A glycine in a helix of the head decoration protein, the target here, leaves a gap in a patch of leucine, valine and isoleucine side chains. A helical minibinder of 67 residues is modelled across this surface.

Target sequence: MAYLNPRVLDLGLNVLVTETTRLHYCSDEPTTYAQAVSLSLGSKASPTIGAPVDRTPSGRKVTVAAVANGAATGAGSITHYALVDATNSRLLATRETAAAKAVATGDTITSAAFDVGIPGAGGA

Starting binder: MSDVEEAKLLVKAIDELIKKGMSKEQVMNYHLAVMGFAKEARKKDDKELMEVAEQAHRRLKENYGIQ

Predicted complex (target, then binder):
């Protein structure tokens, strides 16, 4: 049976807390940093990400705070969040949005808070 | 427990998850944990910890094609 000390999960999640430089609002799921940029319809610099806390039913998580002032740079339908480290050109994490959101260039983008979690050994 | 011992448990956890099949989200999240250990190893100049972190990275790379 796999065992994951919460400290192990937190080392990973703290990469998000300390190294994320930008939240991209993407029109599809990026799998690379280059894709997170090319698929981006807009972004928010230096998003606020809280420290790791317990996740239900297992593991640890961080929460990306709600954004009131993201800036759309393209038109299309936002379907994914991407957290990136632009300094080192790394894609750190993605999440599917709860619902697709249409934007046009120049729009202000708002987004609800969302979690990025690492489940414990139980897998849920 | 030392950082090296904890990183070895991460390798073991990844091996168990590979047996079940990891989702894309799991692969990304466990790759994030591996990056966290690699960062810690570089910060402390801990060669043994780096070797174990590279072991964990290799598991994910070989089974799921991550970079």
């Amino acid at each position: 049976m796999a065992y994951l000390n919460p400290r192990v999960l937190d080392l990973g999640l703290n990469v998000l807390v300390t190294e994320t430089t930008r939240l991209h609002y993407c029109s599809d799921e990026p799998t690379t940093y280059a894709q997170a940029v090319s698929l981006s319809l807009g972004s928010k610099a230096s998003p606020t990400i809280g420290a790791p806390v317990d996740r239900t039913p297992s593991g640890r998580k961080v929460t990306v705070a709600a954004v009131a002032n993201g800036a759309a740079t393209g038109a299309g339908s936002i379907t994914h969040y991407a957290l990136v480290d632009a300094t080192n050109s790394r894609l750190l994490a993605t999440r599917e949005t709860a619902a697709a959101k249409a934007v046009a260039t120049g729009d202000t983008i708002t987004s609800a808070a969302f979690d990025v979690g690492i489940p414990g050994a139980g897998g849920a | 427990m030392s950082d090296v011992e904890e990183a070895k448990l991460l390798v073991k956890a990844i091996d168990e998850l590979i047996k079940k099949g990891m989702s894309k989200e799991q692969v990304m999240n466990y790759h994030l944990a591996v990056m966290g250990f690699a960062k810690e190893a570089r910060k402390k100049d801990d060669k043994e910890l780096m070797e174990v972190a590279e072991q964990a990275h290799r598991r994910l790379k070989e089974n799921y094609g991550i970079q």

All structures and binding changes are computed from predicted interfaces, not measured. Each design makes substitutions in the reference, the best binder so far, and these carry forward only if it becomes the new reference.

## Design 1

What does p.Leu32Met do to the starting binder?

It brings a large predicted loss. Leu32, on the binder's second helix, nestles against target Gly12, Val15 and Leu16, whereas the methionine design cannot be placed reliably. Both residues are hydrophobic, so leucine's branched shape probably matters.

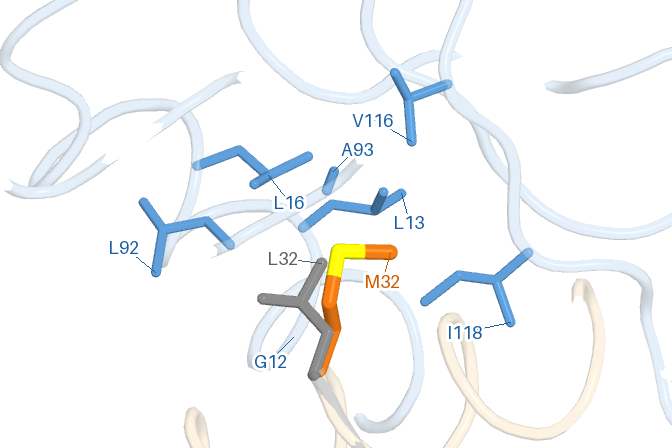
Binder p.Leu32Met, old side chain gray and new orange, with target residues including Gly12 and Leu16 in blue. These views use one predicted model apiece and draw its polar contacts as dashes; a bond that most other predictions lack is treated as absent in the text.

## Design 2

How does p.Tyr30Val fare on the same helix?

It underperforms badly in silico. Tyr30 rests against target Leu4; with valine, the binder's position becomes uncertain. The shorter side chain may lack the ring's reach.

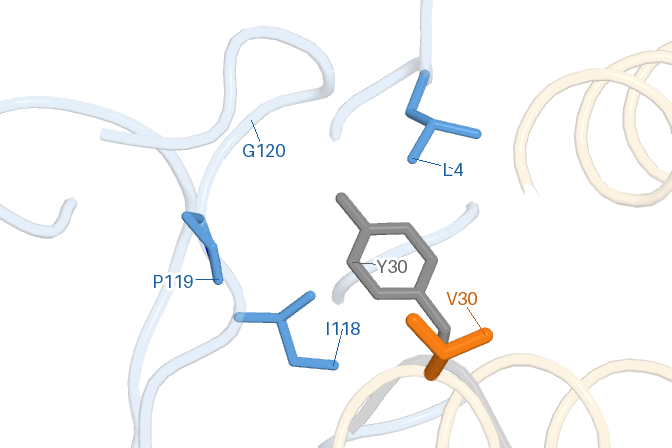
Binder p.Tyr30Val with target Leu4, Ile118 and Pro119.

## Design 3

What follows from p.Met28Ser?

It is predicted to weaken binding. Met28 lies against target strand residues Ala93 and Thr94, while serine keeps no lasting contact, probably because it is too short.

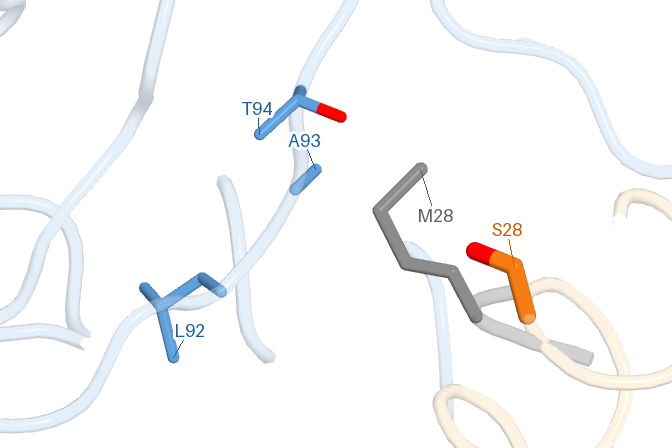
Binder p.Met28Ser with target Leu92, Ala93 and Thr94.

## Design 4

How does p.Glu25Pro affect binding?

The result is a predicted loss. Glu25 only grazes target Gly117, yet proline leaves the complex poorly defined. Lacking an amide hydrogen and restricting the backbone, proline may distort the binder's second helix.

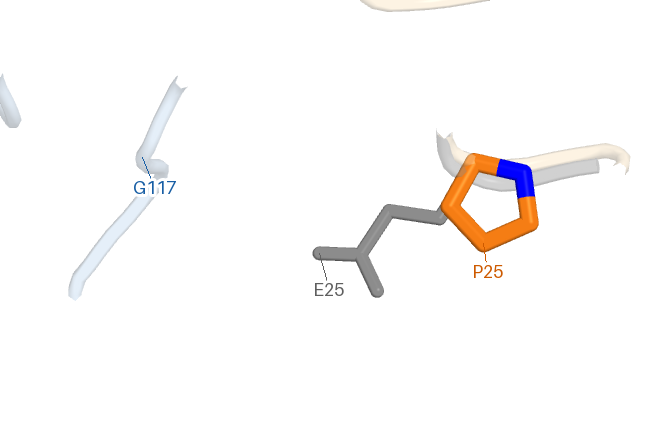
Binder p.Glu25Pro with target Gly117.

## Design 5

What happens with p.Met28Phe?

It is predicted to weaken binding greatly. Methionine's fit against target Ala93 and Thr94 gives way to an uncertain arrangement. Together with serine's result, this suggests a need for both length and flexibility.

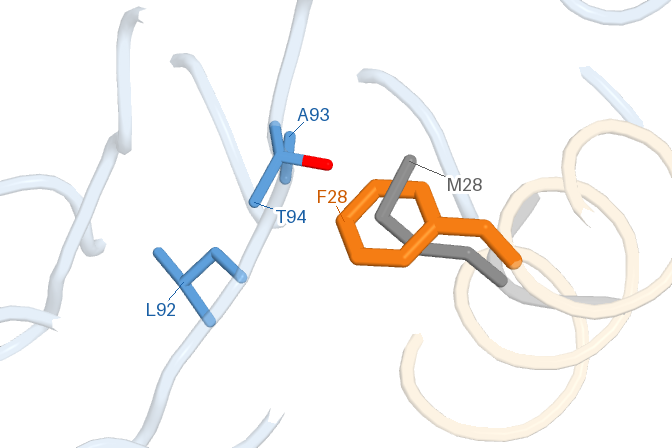
Binder p.Met28Phe with target Leu92, Ala93 and Thr94.

## Design 6

What do p.Gln26Gly and p.Phe37Asn do together?

They yield a predicted gain and form the new reference. Position 26 makes no persistent target contact either way. Phe37 leans on target Val8 and Leu11, whereas Asn37 hydrogen-bonds to the Val8 backbone. This comparison alone cannot apportion credit.

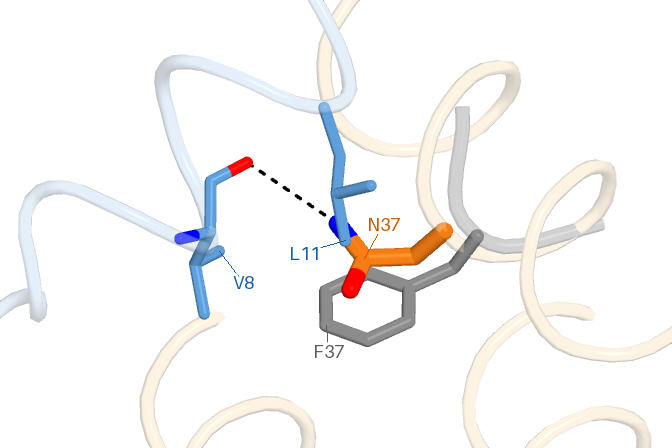
Binder p.Phe37Asn with target Val8 and Leu11.

## Design 7

What does p.Asn37Phe do with binder Gly26 retained?

It underperforms in silico, isolating asparagine's benefit. The ring again meets target Val8 and Leu11, but the backbone hydrogen bond disappears. Binder Leu17 and Met35 gain contacts while Glu6, Leu10 and Lys24 lose some, so the small amide may seat the binder better.

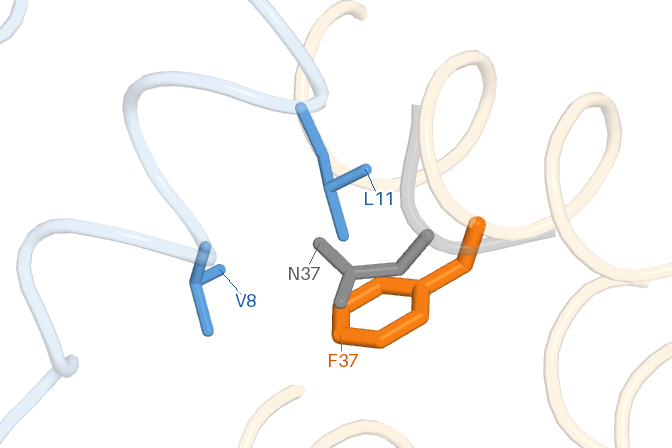
Binder p.Asn37Phe with target Val8 and Leu11.

## Design 8

How do p.Ala13Leu and p.Tyr30Phe fare?

The predicted loss is large, with no dependable binding arrangement. In the reference, first-helix Ala13 touches target Leu4, while Tyr30 contacts target Ile118 and hydrogen-bonds to the Pro119 backbone. Crowding by leucine, loss of tyrosine's hydroxyl, or both could be responsible.

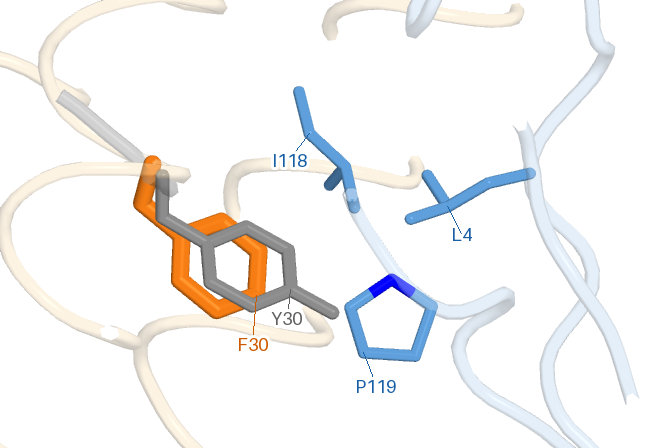
Binder p.Tyr30Phe, overlaid on the reference pose, with target Leu4, Ile118 and Pro119.

## Design 9

What is the effect of p.Ala33Asp?

It is predicted to weaken binding sharply. Ala33 lightly brushes target Val8, Gly12 and Ile118; with aspartate, the binder has no clear placement. This tight, nonpolar space probably accommodates neither charge nor bulk.

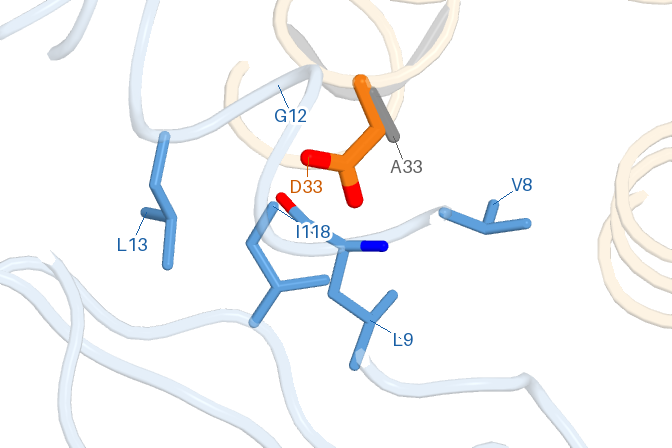
Binder p.Ala33Asp, overlaid on the reference pose, with target Val8, Gly12 and Ile118.

## Design 10

How does p.Leu32His compare with the reference?

It underperforms severely in silico. Leucine's contacts with target Gly12, Leu13, Val15 and Leu16 give way to an unreliable complex. A flat, polar ring likely fits this hydrophobic patch poorly.

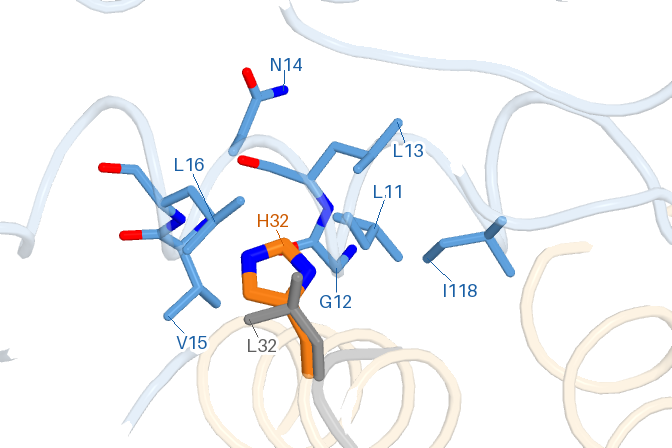
Binder p.Leu32His, overlaid on the reference pose, with target Gly12, Leu13, Val15 and Leu16.

## Design 11

What comes of p.Lys39Gln?

A large predicted loss follows. Lys39 forms a salt bridge with target Glu19 and a hydrogen bond to target Thr18. Neutral glutamine manages only a hydrogen bond to Glu19, suggesting that the positive charge matters.

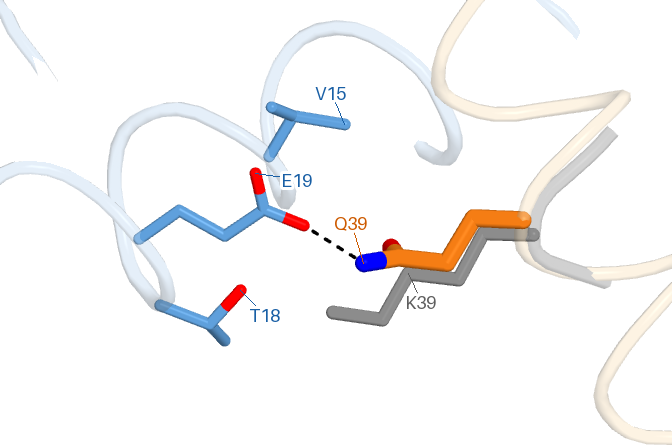
Binder p.Lys39Gln with target Val15, Thr18 and Glu19.

## Design 12

What happens when p.Ala13Ser accompanies p.Leu32Val?

The pair is predicted to weaken binding. Ser13 still touches target Leu4, and Val32 keeps target Gly12, Leu13 and Leu16 but trades Val15 for Ile118. Binder Tyr30 gains a hydrogen bond to the target Gly120 backbone, while binder Lys24 leaves target Glu29. Shorter valine may shift the helix, though serine could also contribute.

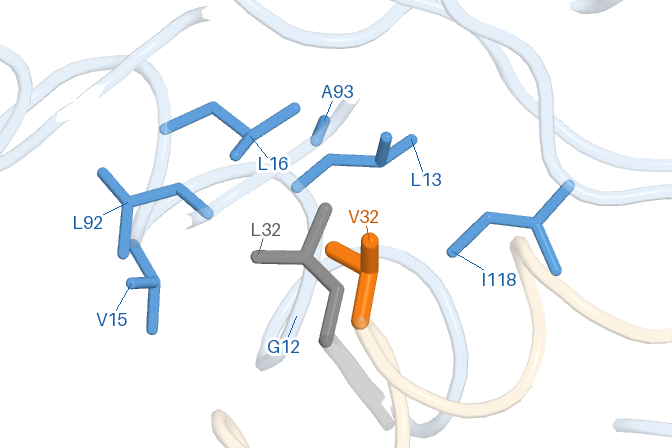
Binder p.Leu32Val with target Gly12, Val15, Leu16 and Ile118.

## Design 13

How does p.Ala33Tyr fare?

It underperforms greatly in silico. Alanine skims target Val8, Gly12 and Ile118, while tyrosine yields no trustworthy placement. As with aspartate, lack of room is a plausible cause.

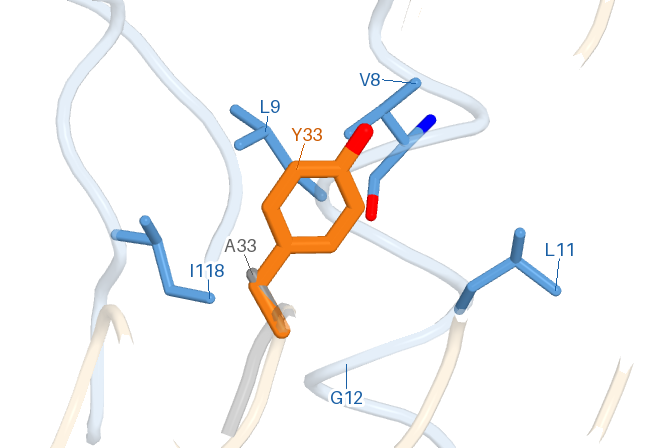
Binder p.Ala33Tyr, overlaid on the reference pose, with target Val8, Gly12 and Ile118.

## Design 14

What does p.Lys24His do?

It gives a large predicted gain and becomes the reference. Lys24 contacts Glu29 in a target loop; His24 meets target Thr31 instead. Binder Glu25 now reaches target Arg95, and binder Met28 and Leu32 reach target Leu92, although binder Glu6 loses its salt bridge to target Arg7. The compact ring may let the second helix settle against the target's strand.

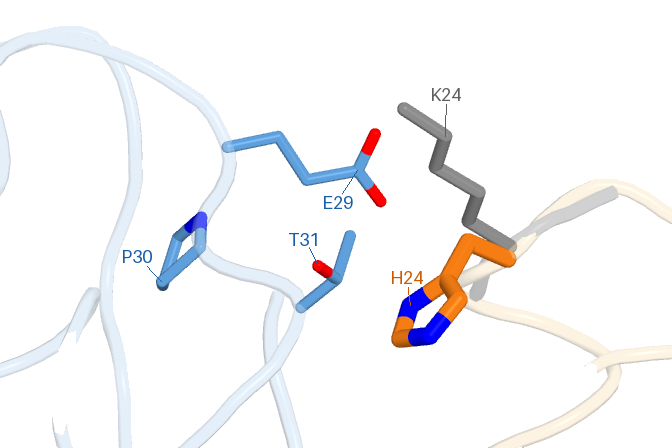
Binder p.Lys24His with target Glu29, Pro30 and Thr31.

## Design 15

What follows from p.Leu9Arg on the first helix?

This design outperforms the reference in silico and replaces it. Both side chains merely brush target Tyr3 and Leu4, and binder Asp3 gains packing against target Arg7. These small changes do not clearly explain the result.

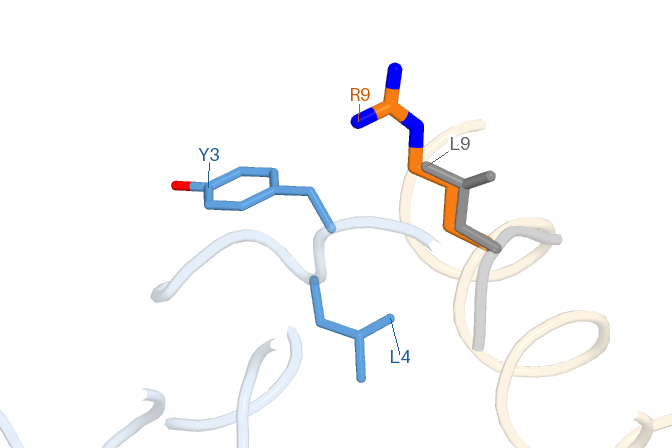
Binder p.Leu9Arg with target Tyr3 and Leu4.

## Design 16

How do p.His24Leu and p.Leu32Asn affect binding?

They are predicted to weaken it greatly, leaving the binding geometry uncertain. In the reference, His24 meets target Thr31, and Leu32 meets target Gly12, Val15, Leu16 and Leu92. Burying a polar amide there is probably costly, but neither substitution is isolated.

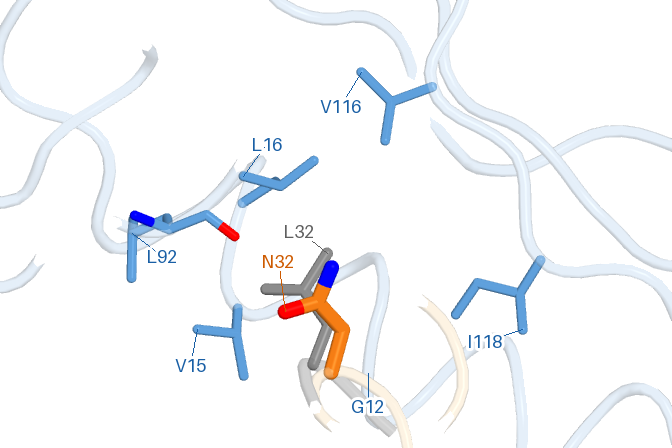
Binder p.Leu32Asn, overlaid on the reference pose, with target Gly12, Val15, Leu16 and Leu92.

## Design 17

What results from p.His24Lys with p.Leu32Phe?

The predicted loss is large. The same reference contacts, at target Thr31 and around target Gly12, give way to an ill-defined complex. Lysine undoes an earlier predicted gain and phenylalanine may overfill the patch, but their shares are unknown.

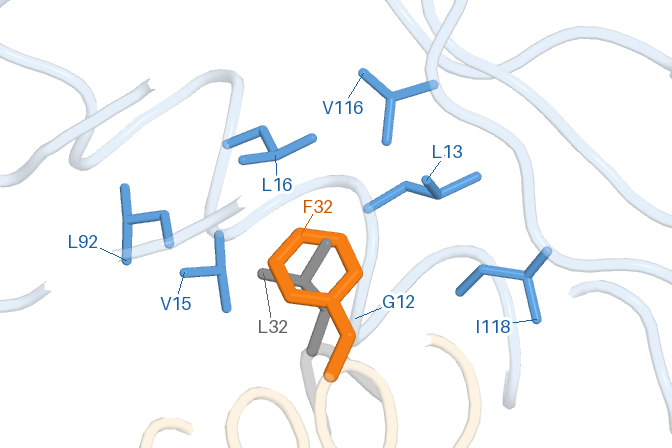
Binder p.Leu32Phe with target Gly12, Val15, Leu16 and Leu92.

## What the target wants

The best binder is design 15, which carries p.Leu9Arg, p.Lys24His, p.Gln26Gly and p.Phe37Asn. It far outperforms the start in silico, with a confidently predicted interface.

Final binder: MSDVEEAKRLVKAIDELIKKGMSHEGVMNYHLAVMGNAKEARKKDDKELMEVAEQAHRRLKENYGIQ

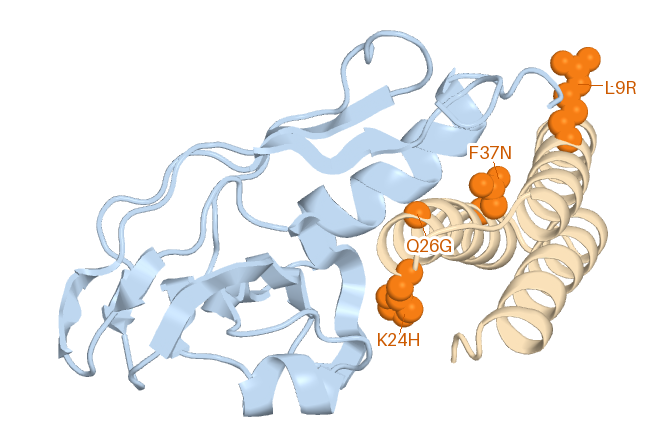
The final complex, target pale blue and binder pale orange, with side chains that differ from the start as orange spheres.

The predictions favor an interface carried by the binder's second helix. At its center, branched, hydrophobic Leu32 covers target Gly12, small Ala33 sits alongside, and flexible Met28 lies against the target strand around Leu92.

Around that center, they favor polar side chains with specific partners: His24 against target Thr31, Tyr30 and Asn37 hydrogen-bonded to the target backbone at Pro119 and Val8 respectively, and positive Lys39 opposite target Glu19. On the first helix, Leu10, Ala13 and Leu17 cover the target's N-terminal region, and arginine is preferred to leucine at position 9 for unclear reasons.

The predictions argue against reshaping binder Leu32, enlarging Ala33, shortening Tyr30, neutralizing Lys39, placing proline at position 25, or exchanging Met28 for a small polar or bulky aromatic residue.